The target is a DUF2505 domain-containing protein from Nocardiaceae.

Target sequence: MSRDFEFTVSSEHSPEEVYEALNSEEQWLARFERAQKTDGYELTRHDHGGLTVDITDEVGTSELPGFVKKVVRGRLLVTRTDSWGPFDGDRADGTLAGGATAIPASVNGTMSLRPDGTGSIITVKGTSTVKIPLIGGKIESLINDMVRDMVEQETQETHDWAAEREQQEGQD

Starting minibinder sequence: SLPEALDIADEAAEGFSPSLRRKARRRVTYRVREPESLGITDPEEIALIVLTIVIFFLLFLGPKYAKQDAERERRQ

Modelled complex:
């Protein structure tokens, strides 16, 4: 069973400004530093200018009860991948994905950045899938809410980062 | 059961801050009632439910709350 999501996040900044900030290696490294994440990420700059961000975490399984180990074999790795394509004057498209080894749940979606008046709008749409009988749909809804909360939070953090850089540049 | 679900959440969040583990536990606690109302009592299925909730919470929202924990530790 799968559950679709579609939502938007608005910005007062131009698409070019938003794209540059979202695809800034410096911005992402600052985000990881604030989260005290010292490893488990990889930033890949593509020739077309877009950035792919791979994030991996390992979830502790060593003390889990034996019946849980029947469900989870081996290391439980959790992964997230965000990727933006090239900026085309006033727009860009991207993808997001999330999942874990040995867990029957995943998220896959697309992102679009478009002009909206003098600002921008990001549209995120995709699907969460949780293959757990009876309750999978409710967990999918919860995951969809988490995706929205994450994108809203990261967009605000990107805005704050860009605003701080503008203040520093204006002082030079 | 709720005690078993909380144990799974605590172990899955091992290696994360105490505050983040507490937030993960709350999300599990809030959601454990729904499986019981549907008659779900299989320990393996409950484990999948709990792990799925905790994993995606840590993946998507963990960075947000990790910053708050670092600020508190510096002040102590």
């Amino acid at each position: 069973m799968s559950r679709d999501f579609e939502f938007t996040v608005s910005s007062e900044h131009s698409p070019e400004e938003v794209y540059e900030a979202l695809n800034s290696e410096e911005q992402w490294l600052a985000r990881f530093e604030r989260a005290q994440k010292t490893d488990g990420y990889e930033l890949t700059r593509h020739d077309h200018g877009g950035l792919t961000v791979d994030i991996t975490d390992e979830v502790g399984t060593s003390e889990l009860p034996g019946f849980v180990k029947k469900v989870v074999r081996g290391r439980l790795l959790v992964t997230r991948t965000d990727s933006w394509g090239p900026f085309d004057g006033d727009r860009a498209d991207g993808t997001l994905a999330g999942g874990a080894t040995a867990i029957p749940a995943s998220v896959n979606g697309t992102m679009s950045l478009r002009p909206d008046g003098t600002g921008s709008i990001i549209t995120v749409k995709g699907t969460s899938t949780v293959k757990i009988p009876l309750i999978g749909g409710k967990i999918e809804s919860l995951i969809n809410d988490m995706v929205r909360d994450m994108v809203e939070q990261e967009t605000q953090e990107t805005h704050d980062w860009a605003a701080e850089r503008e203040q520093q540049e204006g002082q030079d | 059961s709720l005690p078993e679900a909380l144990d799974i959440a605590d172990e899955a969040a091992e290696g994360f801050s105490p505050s983040l583990r507490r937030k993960a536990r709350r999300r599990v606690t809030y959601r454990v009632r729904e499986p019981e109302s549907l008659g779900i009592t299989d320990p393996e299925e409950i484990a999948l439910i709990v792990l799925t909730i905790v994993i995606f919470f840590l993946l998507f929202l963990g960075p947000k709350y990790a910053k708050q924990d670092a600020e508190r530790e510096r002040r102590q």

All structures here are predicted, and the binding outcomes are computed from them rather than measured.

## Isoleucine at 45

Would isoleucine in place of the binder's Glu45 count as an affinity-maturing mutation? No, it is predicted to erode affinity. Glu45, in helix 3, only grazes the target's loop residues Ile132 and Pro133. A hydrophobic replacement might seem to suit them, but the mutant cannot be placed reliably on the target, so there are no new contacts to explain the loss. The starting design remains the running best.

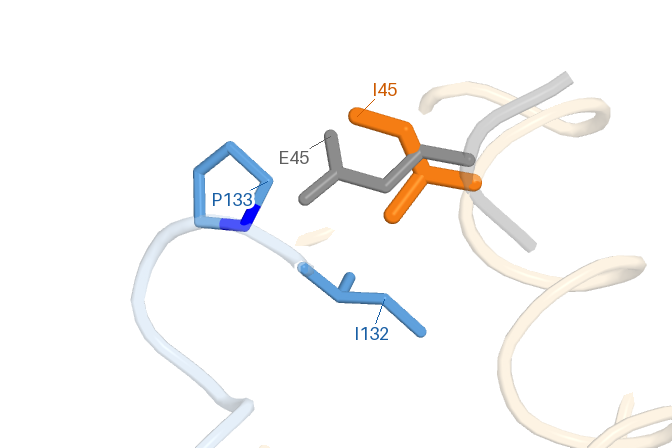
Isoleucine (orange) in place of the binder's Glu45 (gray), with target Ile132 and Pro133 (blue). These views use one predicted model apiece and draw its polar contacts as dashes; the discussion ignores those that don't recur across predictions.

## Serine at 55

What does serine in place of the binder's Ile55 do to the interaction? It tightens the modelled interaction. Ile55, in helix 3, rests against the target's Leu76, Val78 and Ile103, whereas serine only brushes these and Val59. Elsewhere, binder Ala12 gains a backbone hydrogen bond with target Gly60, and binder Leu51 reaches target Leu76. A smaller side chain may let the surrounding binder settle more comfortably. Ser55 is carried forward.

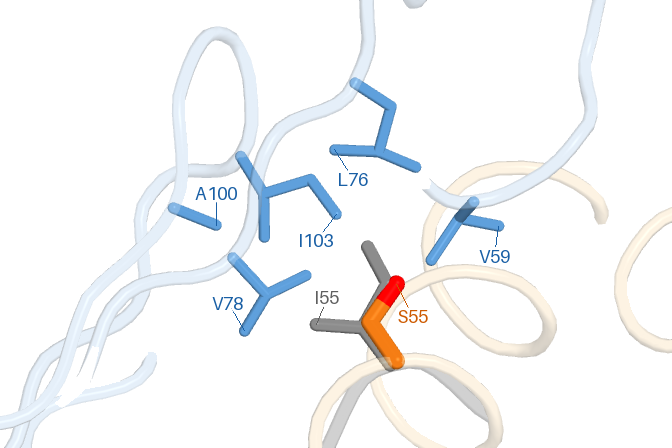
Serine in place of the binder's Ile55, with target Val59, Leu76, Val78, Ala100 and Ile103.

## Aspartate at 30

Is aspartate in place of the binder's Tyr30 a gain-of-affinity mutation? No, predicted affinity is about the same. Neither side chain makes lasting contact with the target from this helix 2 position, which probably explains why exchanging a ring for a charge matters so little. Tyr30 stays.

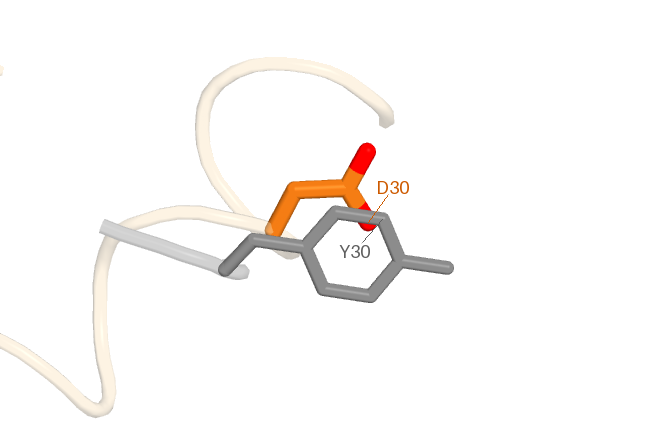
Aspartate in place of the binder's Tyr30, with no target residue near enough to show.

## Leucine at 56

What would you expect from leucine in place of the binder's Phe56? Expect much weaker binding. The phenylalanine extends from helix 3 to the target's Gly99, Ala105 and Ile143. With leucine, no dependable bound arrangement emerges. A plausible reading is that the broad ring fills space beside the small glycine and alanine that leucine cannot. Phe56 stays.

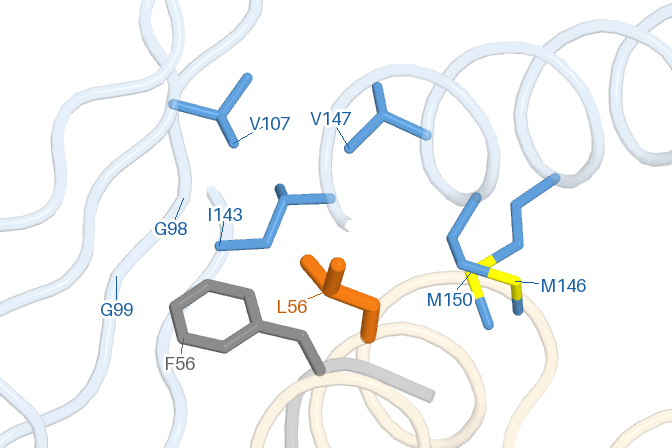
Leucine in place of the binder's Phe56, with target residues including Gly99, Val107, Ile143 and Met146.

## Valine at 31

Is valine in place of the binder's Arg31 tolerated without loss of affinity? Yes, and predicted affinity even improves greatly. Arg31, in helix 2, lies against target Leu142, while valine meets target Ile135. Binder Tyr30 also gains contact with target Lys138, although the backbone hydrogen bond to target Gly60 disappears. A compact hydrophobic residue probably suits this greasy patch better than a long, charged one. Val31 joins Ser55 in the running best.

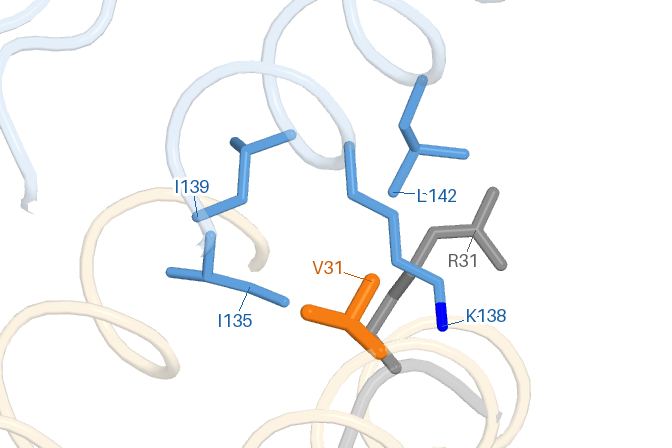
Valine in place of the binder's Arg31, with target Ile135, Lys138, Ile139 and Leu142.

## Alanine at 35

Does the design with alanine in place of the binder's Pro35 bind less well than the running best? No, it is predicted to bind better. In the running best, Pro35 has no consistent target contact, but alanine sits against target Ile135. Binder Val31, Leu51 and Phe56 also gain contacts with target Ile139, Val72 and Met146, respectively. Removing proline's backbone constraint may help helix 2 seat itself. Ala35 is carried forward.

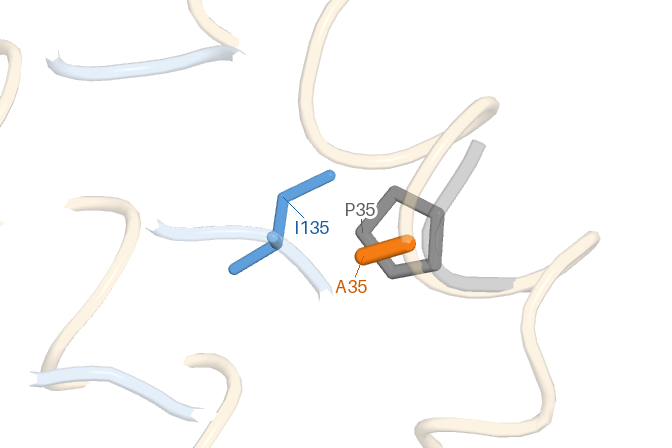
Alanine in place of the binder's Pro35, with target Ile135.

## Tyrosine at 47

Would tyrosine in place of the binder's Ala47 mature affinity? No, computed affinity falls. Ala47, in helix 3, touches target Val68. Tyrosine keeps that contact and adds target Phe67, but binder Pro43 loses its own contact with that ring, and binder Ala70 leaves target Gln36. The extra bulk seems to displace existing packing, and Ala47 stays.

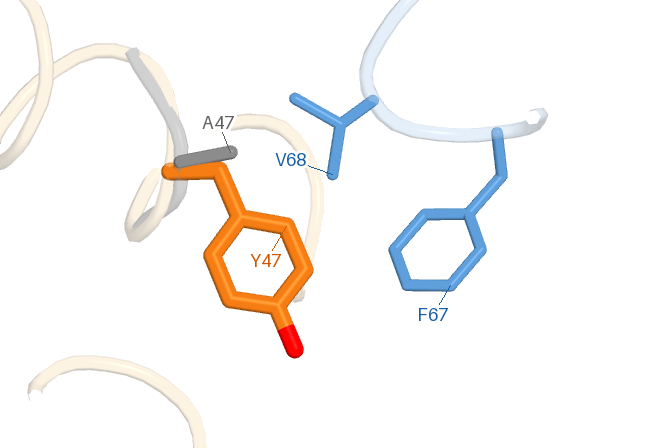
Tyrosine in place of the binder's Ala47, with target Phe67 and Val68.

## Methionine at 12

How does methionine in place of the binder's Ala12 affect the interaction? It loosens the predicted interaction. Ala12, in helix 1, skims the target's Val59, Gly60 and Leu64. Methionine makes firmer contact with Val59, but the salt bridges from binder Glu34 to target Lys138 and from binder Lys64 to target Asp149 are lost. The longer side chain may nudge the whole binder out of position. Ala12 stays.

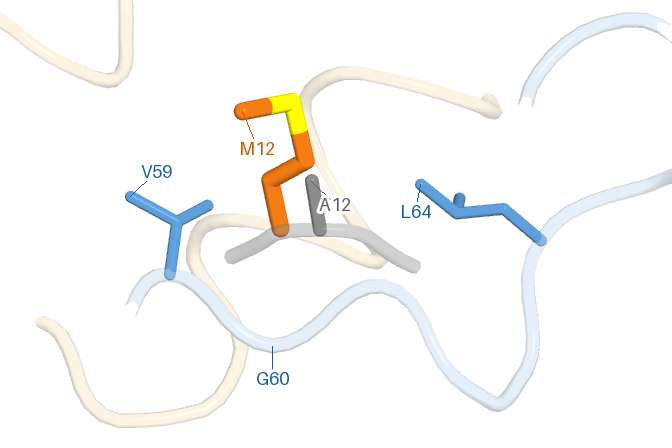
Methionine in place of the binder's Ala12, with target Val59, Gly60 and Leu64.

## Arginine at 34

Does arginine in place of the binder's Glu34 bring a gain in affinity? No, modelled affinity is essentially unchanged. Glu34, in helix 2, forms a salt bridge with target Lys138. Arginine puts a positive charge near that lysine but also leans on target Ile135. The new packing may offset the repulsion, or the bridge may contribute little. Glu34 stays.

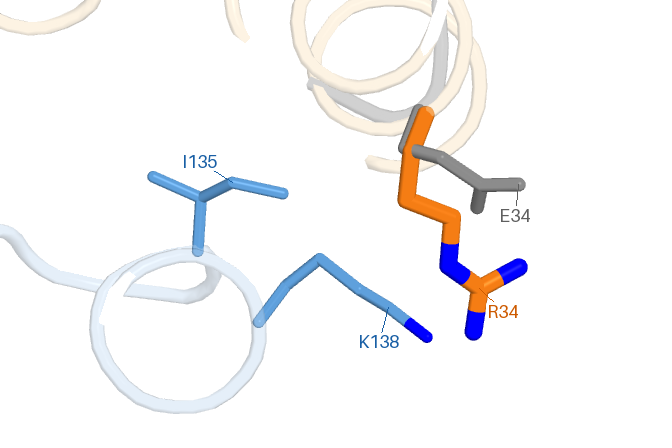
Arginine in place of the binder's Glu34, with target Ile135 and Lys138.

## Isoleucine at 44

What should you expect with isoleucine in place of the binder's Glu44? Expect roughly unchanged binding. Glu44, early in helix 3, pairs with target Lys70 and touches target Val71. Isoleucine gives up the charge pair but keeps the valine contact, with some packing rearranged elsewhere. The salt bridge appears dispensable, though the running best keeps Glu44.

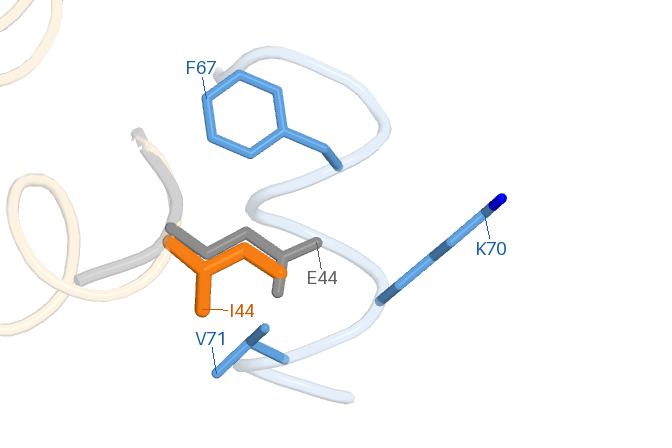
Isoleucine in place of the binder's Glu44, with target Phe67, Lys70 and Val71.

## Alanine at 55

Can the binder take alanine in place of Ser55 without losing affinity? Yes, predicted affinity holds about level. Both residues make only light contact with the target's Val59, Leu76, Val78 and Ile103. This suggests that serine's advantage over isoleucine comes from its small size, with little owed to its hydroxyl. Ser55 stays.

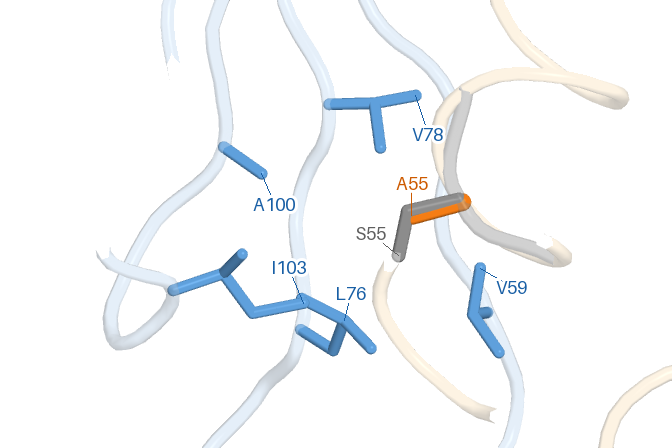
Alanine in place of the binder's Ser55, with target Val59, Leu76, Val78, Ala100 and Ile103.

## Glycine at 66

Does the design with glycine in place of the binder's Ala66 bind less well than the running best? Yes, it is predicted to bind less well. Ala66, late in helix 3, sets its methyl group against target Ala35, while glycine scarcely reaches the target's Arg34 and Ala35. Binder Lys64 and Lys67 also lose their salt bridges to target Asp149 and Glu157. Lost packing and a more flexible helix could both contribute. Ala66 stays.

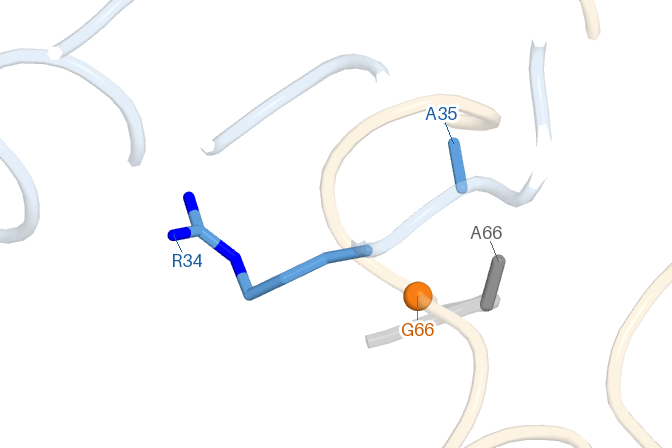
Glycine in place of the binder's Ala66, with target Arg34 and Ala35.

## Tyrosine at 49

Is tyrosine in place of the binder's Ile49 an affinity-maturing mutation? No, it erodes predicted affinity. From helix 3, either side chain meets the target's Ile132, Ile135 and Ile139. With tyrosine, however, binder Ala35 and Ile40 lose contact with target Ile135, and binder Leu48 with target Pro104. The ring probably crowds a closely fitted hydrophobic cluster. Ile49 stays.

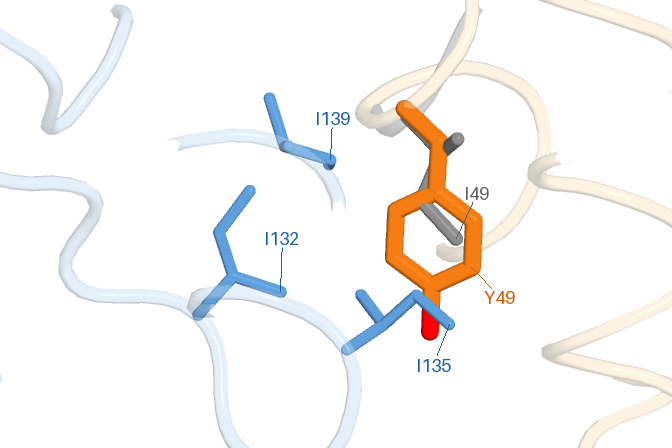
Tyrosine in place of the binder's Ile49, with target Ile132, Ile135 and Ile139.

## Histidine at 64

What does histidine in place of the binder's Lys64 do to the interaction? It loosens the computed interaction. Lys64, in helix 3, forms a salt bridge with target Asp149 and lies along target Gln153. Histidine touches the target's Arg31, Gln153, Glu154 and Glu157, hydrogen bonding to the last. Yet the Asp149 bridge goes, as do those made by binder Glu34, Glu44 and Lys67. A mostly neutral histidine may suit this acidic stretch less well, despite its added contacts. Lys64 stays.

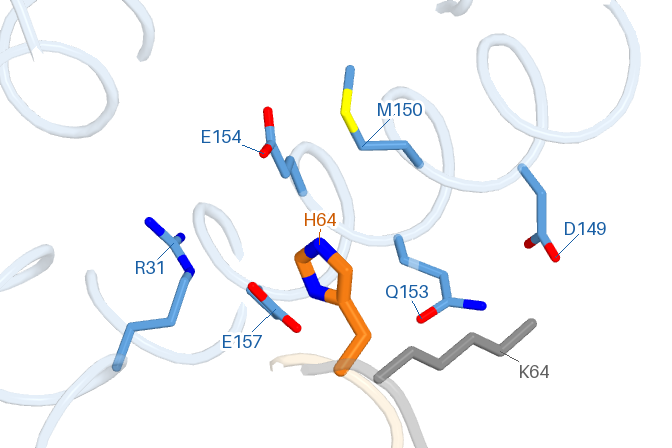
Histidine in place of the binder's Lys64, with target residues including Arg31, Asp149, Gln153 and Glu157.

## Arginine at 44

Is arginine in place of the binder's Glu44 a gain-of-affinity mutation? No, predicted affinity stays about flat. Like isoleucine, arginine loses the salt bridge to target Lys70 and keeps contact with target Val71. Since even a reversed charge is tolerated, charge seems to matter little here. The running best is unchanged.

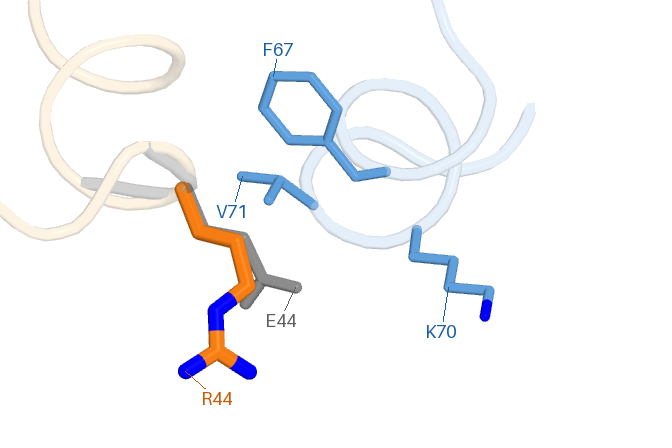
Arginine in place of the binder's Glu44, with target Phe67, Lys70 and Val71.

## What the predictions favor

The best design overall has valine in place of Arg31, alanine in place of Pro35 and serine in place of Ile55. It is predicted to bind far better than the start, with a confidently modelled interface.

Final sequence: SLPEALDIADEAAEGFSPSLRRKARRRVTYVVREAESLGITDPEEIALIVLTIVSFFLLFLGPKYAKQDAERERRQ

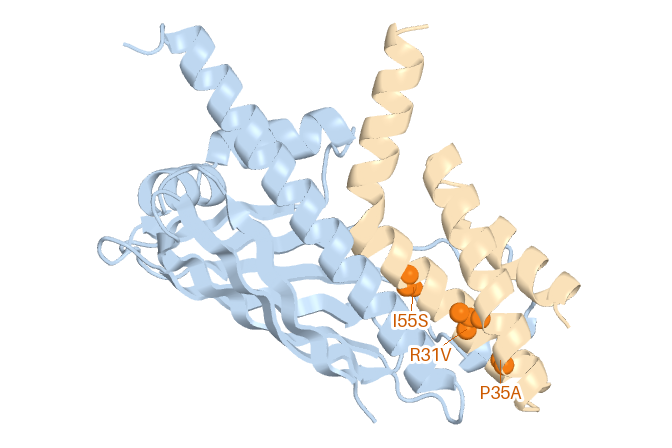
The final complex, with the target in pale blue, the binder in pale orange and the mutated side chains as orange spheres.

What does this target want from a binder? The predictions favor a long hydrophobic face on helix 3. Binder Phe56 sits among target Gly99, Ala105, Ile143 and Met146, where leucine is a poor substitute for its ring, and binder Ile49 fits the target's isoleucine cluster better than tyrosine does. Binder Leu48, Leu59 and Phe60 also make broad contact, though they are untested by mutation. On helix 2, compact nonpolar residues at 31 and 35 suit target Ile135.

The predictions also favor small side chains at binder positions 12, 47 and 55, alanine over glycine at 66, and lysine at 64 opposite target Asp149. Binder positions 30, 34 and 44 tolerate the mutations tried, so not every salt bridge needs preserving. Avoid arginine at 31, proline at 35, isoleucine in place of Glu45, and extra bulk that gains a local contact at the cost of the surrounding fit.